# Redesigning a nanobody against a DUF4177 protein

The target is a DUF4177 domain-containing protein from Rhodobacterales.

Target sequence: MSTWEYKVVPAPKKGTKVRGIKGPEERFAHTLETLMNEMGIIGWEFQRVEILPSLERSGLTGTTTEWRNILVFRRPRTEKN

Starting nanobody, numbered sequentially along the chain: QVQLVETGGGLVQPGGSLKLSCAASGSKVSDYLMGWYRQAPGKQRELVATMLRSGSTFSEDSVKGRFTISRDNAKNTVYLQMNSLKPEDTAVYYCNAISFGGEIKSYWGQGTQVTVSS

Structure prediction before any mutation:
Amino acid sequence: MSTWEYKVVPAPKKGTKVRGIKGPEERFAHTLETLMNEMGIIGWEFQRVEILPSLERSGLTGTTTEWRNILVFRRPRTEKN
Amino acid sequence: QVQLVETGGGLVQPGGSLKLSCAASGSKVSDYLMGWYRQAPGKQRELVATMLRSGSTFSEDSVKGRFTISRDNAKNTVYLQMNSLKPEDTAVYYCNAISFGGEIKSYWGQGTQVTVSS
């Protein structure tokens, strides 16, 4: 019986320059596609994007909420032996 | 196309450390999905650690916390830092590079032997 293993990856914030891809939207899409295909090669299935709050320290005594864009992946957990 | 040469293997006592190097030529390691695999006698080759082209890294459960993959783009070299070595880590370690052109291609080094024995 297998259960799921999850991996959470910070979403890229901007596209990387790639030869033959010129626009910022196309570069960003390519960056996401590259990440997803790499994760797929090592066995991880993309599930969803999430936006989650994270409490962070701000200054000496304050806190702030940072909203994190994340990618969630999963793969079947392999039973030992 | 990329050529990979592993170095740094050897004989080490349990609990010891080794750092493997994978020197690449012909292409930049930053353009590839880089990985370390190992194959023990009588077993199938298994993934140990991976570095995405973005620089993000993953280690498999069997070595999590003990092995760390890293990359030095200036030296065009990928490393595997191996700590707290155990006899079950004994294997030939292979560097792997995967390209995502029009066709997925996999490139392998010749391997370096790591032996953990008292």

All structures and outcomes here are computed by comparing predicted complexes, and none is measured.

## L33G/L52Y

Applied to the starting design, L33G/L52Y is predicted to disfavor binding. The binder's Leu33, in CDR1, rests against Glu38 and Ile41 on a target helix, and its Leu52, in CDR2, also touches Glu38. The mutant cannot be placed reliably on the target. Glycine may leave a gap and tyrosine may crowd its neighbors, but their effects cannot be separated. The starting sequence remains the working design.

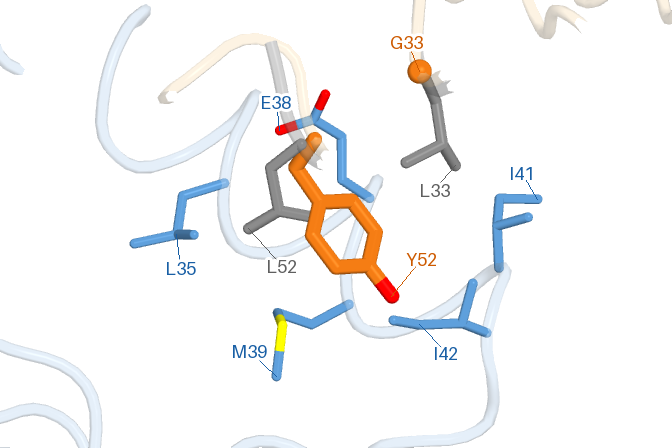
L33G/L52Y laid onto the earlier design's pose near target Leu35, Glu38, Met39, Ile41 and Ile42, with old side chains gray, new ones orange and target residues blue. Only one of the repeated predictions is pictured each time, with dashes for its possible hydrogen bonds; the discussion ignores those that don't recur across predictions.

## S56Y

If you make S56Y in this binder, predicted binding goes up. Ser56 in CDR2 has no consistent contact with the target. Tyrosine reaches a target strand, lying against Val9 and Pro10 and hydrogen bonding to the backbone of Val8. The ring probably helps by covering nonpolar surface that serine leaves unused. S56Y joins the working design.

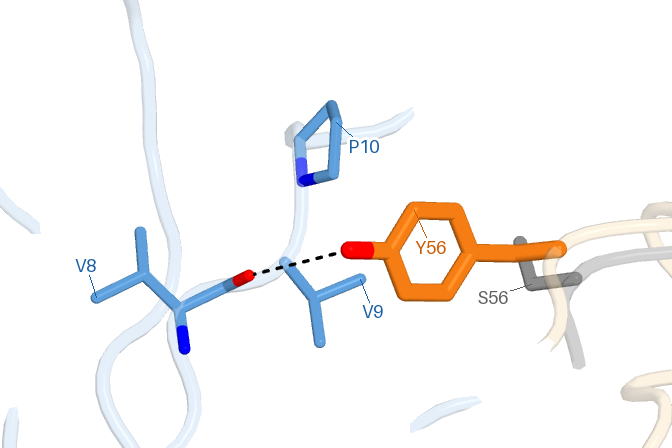
S56Y beside target Val8, Val9 and Pro10.

## L52R/Y56G

For L52R/Y56G, the affinity prediction is a steep decline from the working design. The binder's Leu52 now sits against target Glu38 and Met39, and arginine puts a long, charged chain in its place. Glycine removes the ring that covers Val9 and Pro10. No dependable binding arrangement emerges. Either substitution could be responsible, and neither is kept.

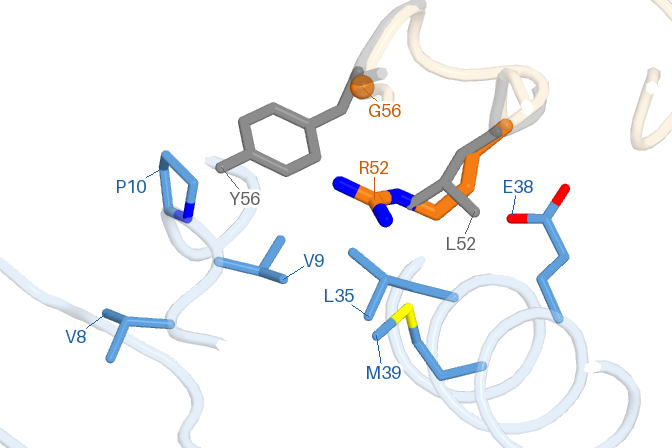
L52R/Y56G laid onto the earlier design's pose near target Val8, Val9, Pro10, Leu35, Glu38 and Met39.

## F100W

Relative to the working design, F100W seems to leave predicted complex formation essentially unaffected. Phe100 in CDR3 lies along the target helix at Asn37, Glu38 and Ile41. Tryptophan keeps those contacts and extends to Thr34. There appears to be room for a larger ring, but little reward for it, so Phe100 stays.

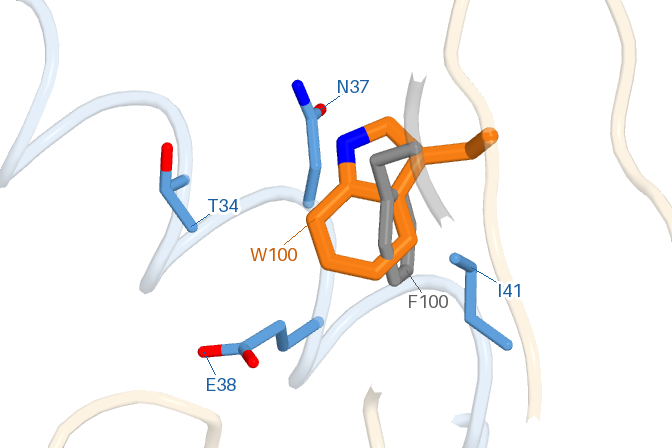
F100W with target Thr34, Asn37, Glu38 and Ile41.

## F58V

In the model, F58V is roughly binding-neutral. Phe58 in CDR2 spans target Lys7, Met39 and Ile42. Valine keeps Met39 and Ile42 but falls short of Lys7, and the binder's Arg53 loses touch with Thr34. This suggests that a small nonpolar side chain can do the useful work here. With no clear gain, the working design keeps Phe58.

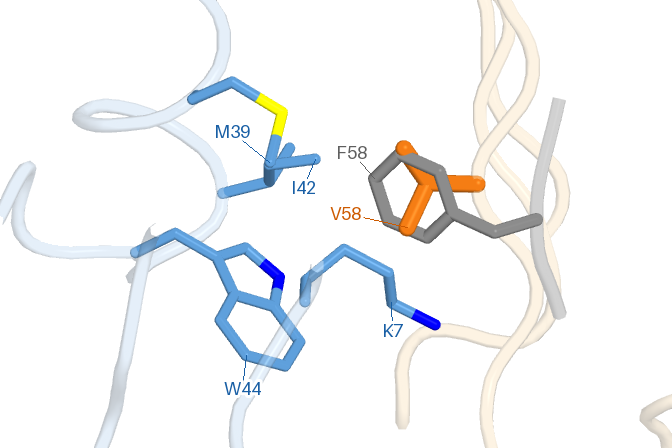
F58V with target Lys7, Met39, Ile42 and Trp44.

## L33I/Y56V

If you make L33I/Y56V, expected binding goes down. Isoleucine moves the branch point closer to the backbone at binder position 33, next to target Glu38. Valine removes Tyr56's ring from Val9 and Pro10, along with its hydrogen bond to Val8. The mutant's position on the target becomes uncertain, so staying hydrophobic is apparently not enough at one or both sites. The pair is dropped.

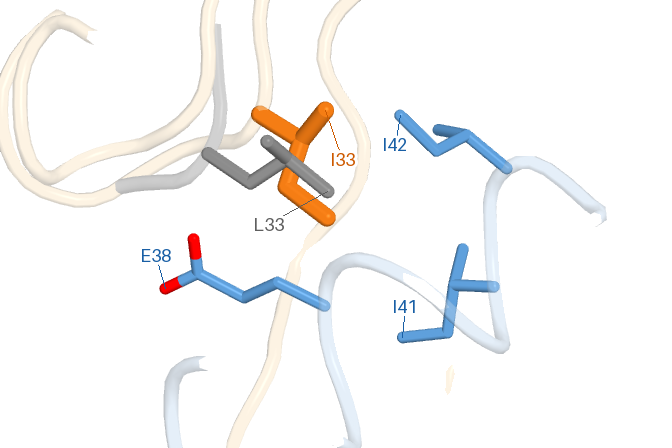
The L33I substitution with target Glu38, Ile41 and Ile42.

## L52V

The affinity forecast for L52V is a decline from the working design. The shorter side chain still meets target Glu38, but trades Met39 for Leu35. Elsewhere, the binder's Phe58 gains Val9 and its Arg53 loses Thr34. Valine is nonpolar like leucine, so the cost probably lies in how it fits against the helix. Leu52 stays.

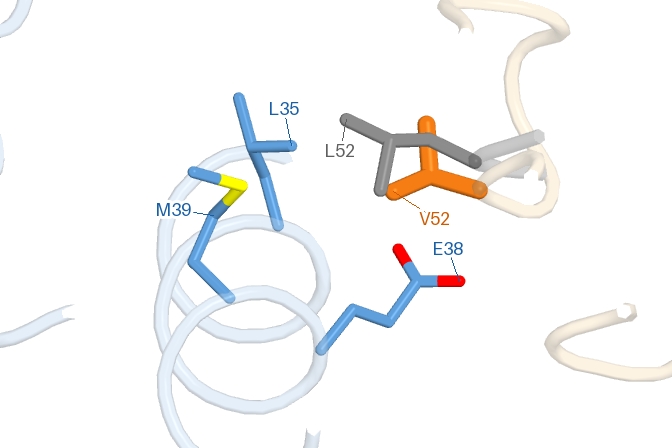
L52V with target Leu35, Glu38 and Met39.

## L52D

Relative to the working design, L52D seems to strongly disfavor complex formation in the model. Leucine's contacts with target Glu38 and Met39 give way to a complex with no trustworthy geometry. Aspartate would put a negative charge beside Glu38 and remove a hydrophobic partner from Met39, a plausible double penalty. The working design is unchanged.

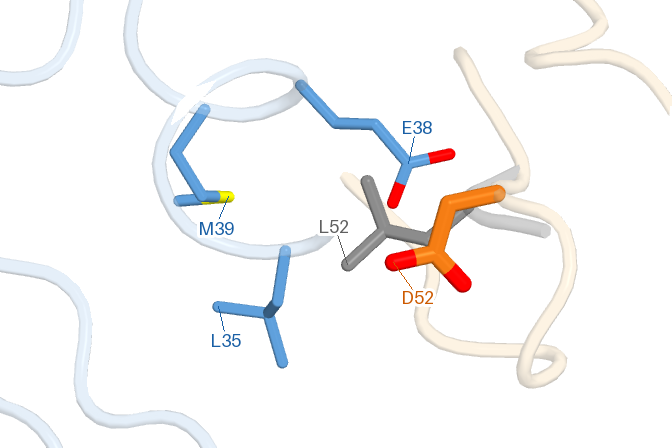
L52D laid onto the earlier design's pose near target Leu35, Glu38 and Met39.

## R53I

Applied to the working design, R53I is predicted to favor binding. Arg53 in CDR2 touches target Thr34 and Glu38, and its backbone hydrogen bonds to Glu38. Isoleucine gives up Thr34 but preserves both interactions with Glu38.

Arginine forms a salt bridge with Glu38 in the starting complex, but that bridge is already absent from the working design. A compact side chain may therefore be cheaper to hold in place than a flexible, charged one, though the contacts alone do not explain the gain. R53I is carried forward alongside S56Y.

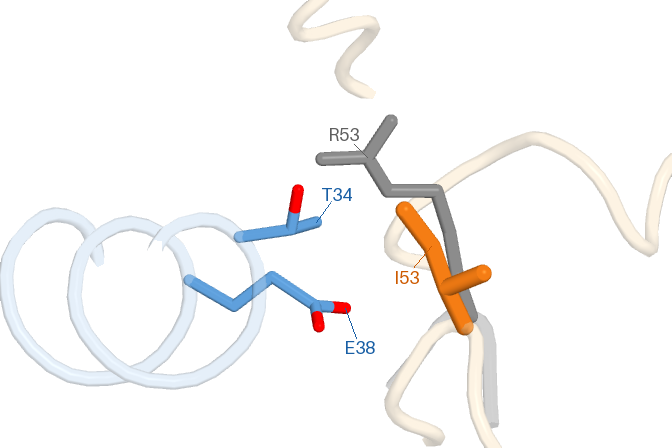
R53I with target Thr34 and Glu38.

## L33F/K105R

Make L33F/K105R in this binder and computed binding falls. Phenylalanine at 33 extends beyond target Glu38 to Ile41 and Ile42, while neither lysine nor arginine at CDR3 position 105 engages the target consistently. The ring is the likelier culprit, but it is not tested alone, and its wider contacts do not explain the decline. Both substitutions are discarded.

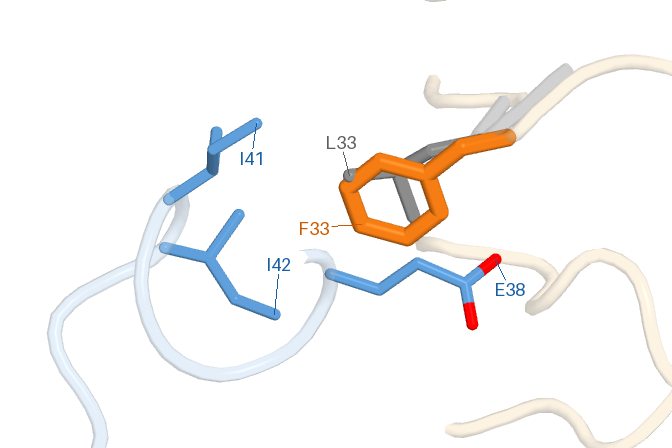
The L33F substitution with target Glu38, Ile41 and Ile42.

## L52M

For L52M, predicted affinity declines from the working design. Methionine retains leucine's contacts with target Glu38 and Met39 and adds Leu35, so the contacts offer no obvious cause. Keeping hold of Met39 is evidently not sufficient, and leucine's particular shape may matter. Leu52 is retained.

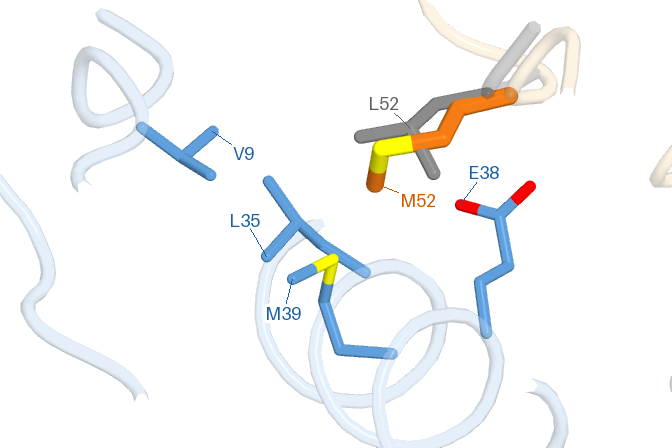
L52M with target Val9, Leu35, Glu38 and Met39.

## Y56F/F100M

Compared with the working design, Y56F/F100M seems to favor modelled complex formation. The binder's Phe56 still covers target Val9 and Pro10, without tyrosine's hydrogen bond to Val8. Its Met100 keeps Asn37, Glu38 and Ile41 and also reaches Thr34.

The hydrogen bond thus looks dispensable. Flexible methionine may follow the helix surface well, although tryptophan also reaches Thr34 with no benefit. Neither substitution can take the credit alone. Both are kept, so the working design now carries Ile53, Phe56 and Met100.

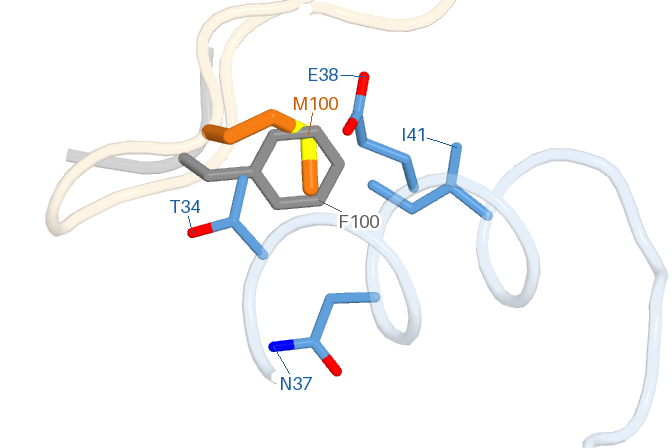
The F100M substitution with target Thr34, Asn37, Glu38 and Ile41.

## T50Y/F56Y

T50Y/F56Y is expected to disfavor binding when applied to the working design. In CDR2, Tyr50 keeps threonine's contact with target Ile42 and adds a hydrogen bond to Trp44. Tyr56 holds Val9 and Pro10, touches Leu35 and hydrogen bonds to the backbone of Pro10.

The binder's Leu52 gains Leu35 and its Phe58 gains Val9, but Leu47 and Phe58 both lose Ile42. The bulk at 50 may push them off that hydrophobic residue, though the paired change leaves this uncertain. Thr50 and Phe56 stay.

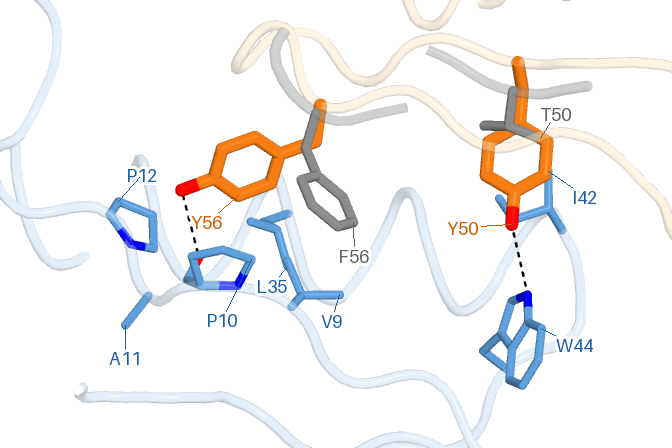
T50Y/F56Y with target Val9, Pro10, Ala11, Pro12, Leu35, Ile42 and Trp44.

## M100K

If you make M100K, predicted binding drops. Methionine lies across target Thr34, Asn37, Glu38 and Ile41, whereas lysine forms no lasting contact, even with the oppositely charged Glu38. Its charged tip probably prefers water. The binder's Leu33 picks up Ile41, apparently without making up the loss. Met100 is kept.

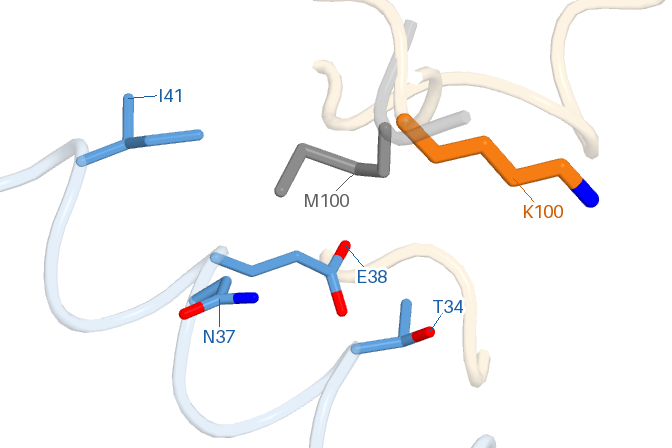
M100K with target Thr34, Asn37, Glu38 and Ile41.

## L52T

The computed affinity of L52T marks a decline from the working design. Like valine, threonine touches target Leu35 and Glu38 but misses Met39. The binder's Leu33 gains Ile41, while framework residue Asp61 loses a salt bridge to target Arg77. A short, partly polar side chain seems a poor substitute for leucine's shape, and Leu52 remains.

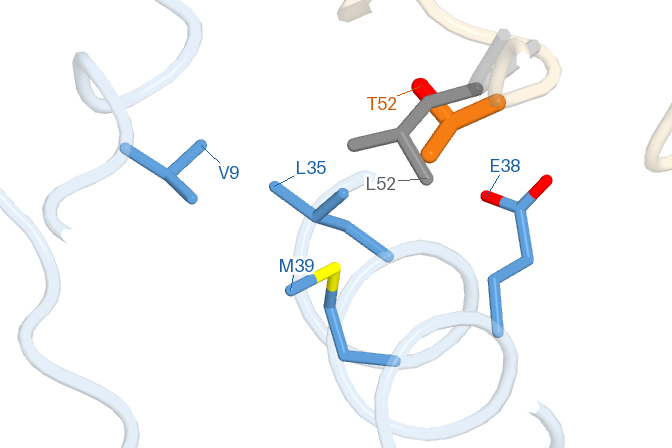
L52T with target Val9, Leu35, Glu38 and Met39.

## L33H/F56L

Relative to the working design, L33H/F56L seems to disfavor predicted complex formation. His33 stays against target Glu38 and adds a hydrogen bond to it, while Leu56 keeps Pro10 but loses Val9. Elsewhere, the binder's Leu52 leaves Met39, Ile104 leaves Ile41 and Asp61 loses its bridge to Arg77. The new hydrogen bond apparently cannot offset this general loosening, whichever substitution causes it. Neither is adopted.

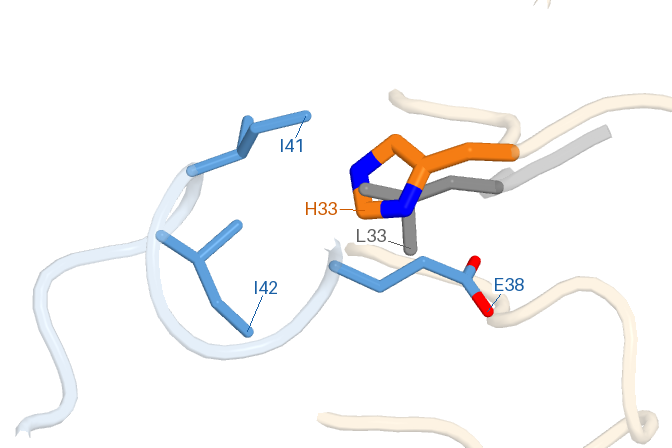
The L33H substitution with target Glu38, Ile41 and Ile42.

## L33E

Applied to the working design, L33E is predicted to strongly disfavor binding. Glutamate still touches target Glu38, as leucine does, but now brings negative charges close together. Repulsion is the likely cause, echoing the result for aspartate at binder position 52. Leu33 stays.

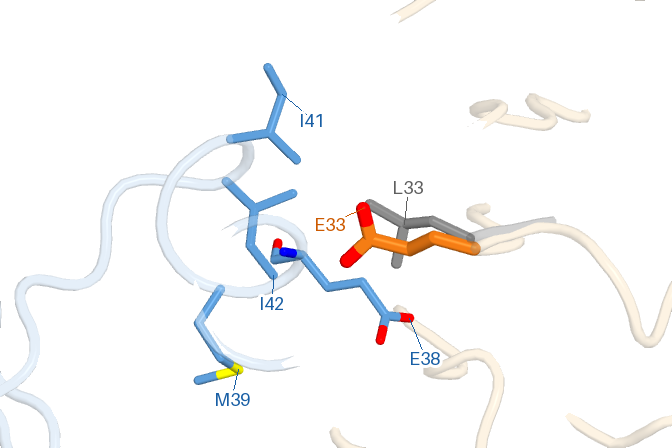
L33E with target Glu38, Met39, Ile41 and Ile42.

## The final design

The best design overall is R53I/S56F/F100M relative to the start. It is predicted to bind far better than the starting nanobody, with moderate confidence in the modelled interface.

Final sequence: QVQLVETGGGLVQPGGSLKLSCAASGSKVSDYLMGWYRQAPGKQRELVATMLISGFTFSEDSVKGRFTISRDNAKNTVYLQMNSLKPEDTAVYYCNAISMGGEIKSYWGQGTQVTVSS

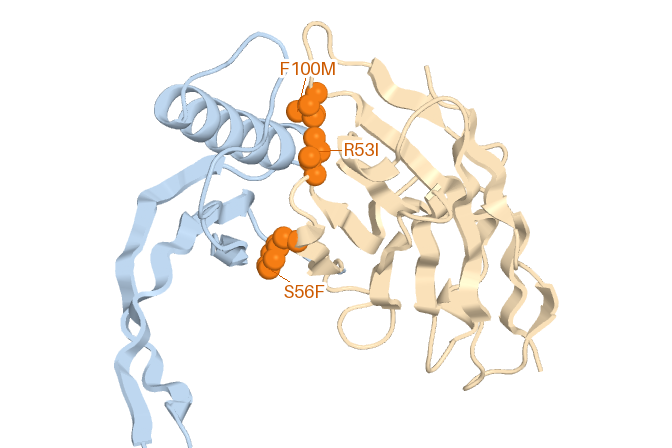
The final complex, with the target pale blue, the binder pale orange and side chains that differ from the start as orange spheres.

## What this target wants from a binder

The predictions favor nonpolar side chains around the target helix from Thr34 to Ile42, even next to its acidic Glu38. Binder positions 33, 52, 53 and 100 all meet that glutamate. Leucine is preferred at 52, where even valine and methionine fare worse. It is also the best-supported choice at 33, although most alternatives there come paired with another substitution. Isoleucine is favored over arginine at 53, with the backbone supplying the hydrogen bond. Position 100 accepts phenylalanine, tryptophan or methionine, all large and uncharged.

On the neighboring target strand, the predictions favor an aromatic ring at binder position 56 to cover Val9 and Pro10, with no apparent need for a hydroxyl. Position 58 can be phenylalanine or valine, as both reach Met39 and Ile42. In the final model, the binder's Leu47 and Thr50 also cover Ile42, and its Ile98 and Ile104 meet Ile41. Framework residues Glu60 and Asp61 form salt bridges with target Arg75 and Arg77, though neither is varied here.

Above all, the predictions argue against acidic residues at 33 or 52, next to Glu38. They also discourage lysine at 100 and, less certainly, bulk at 50 or loss of the ring at 56. Added contacts and hydrogen bonds often bring no predicted gain, so the designs favored here are those that preserve a close hydrophobic fit along the helix and strand.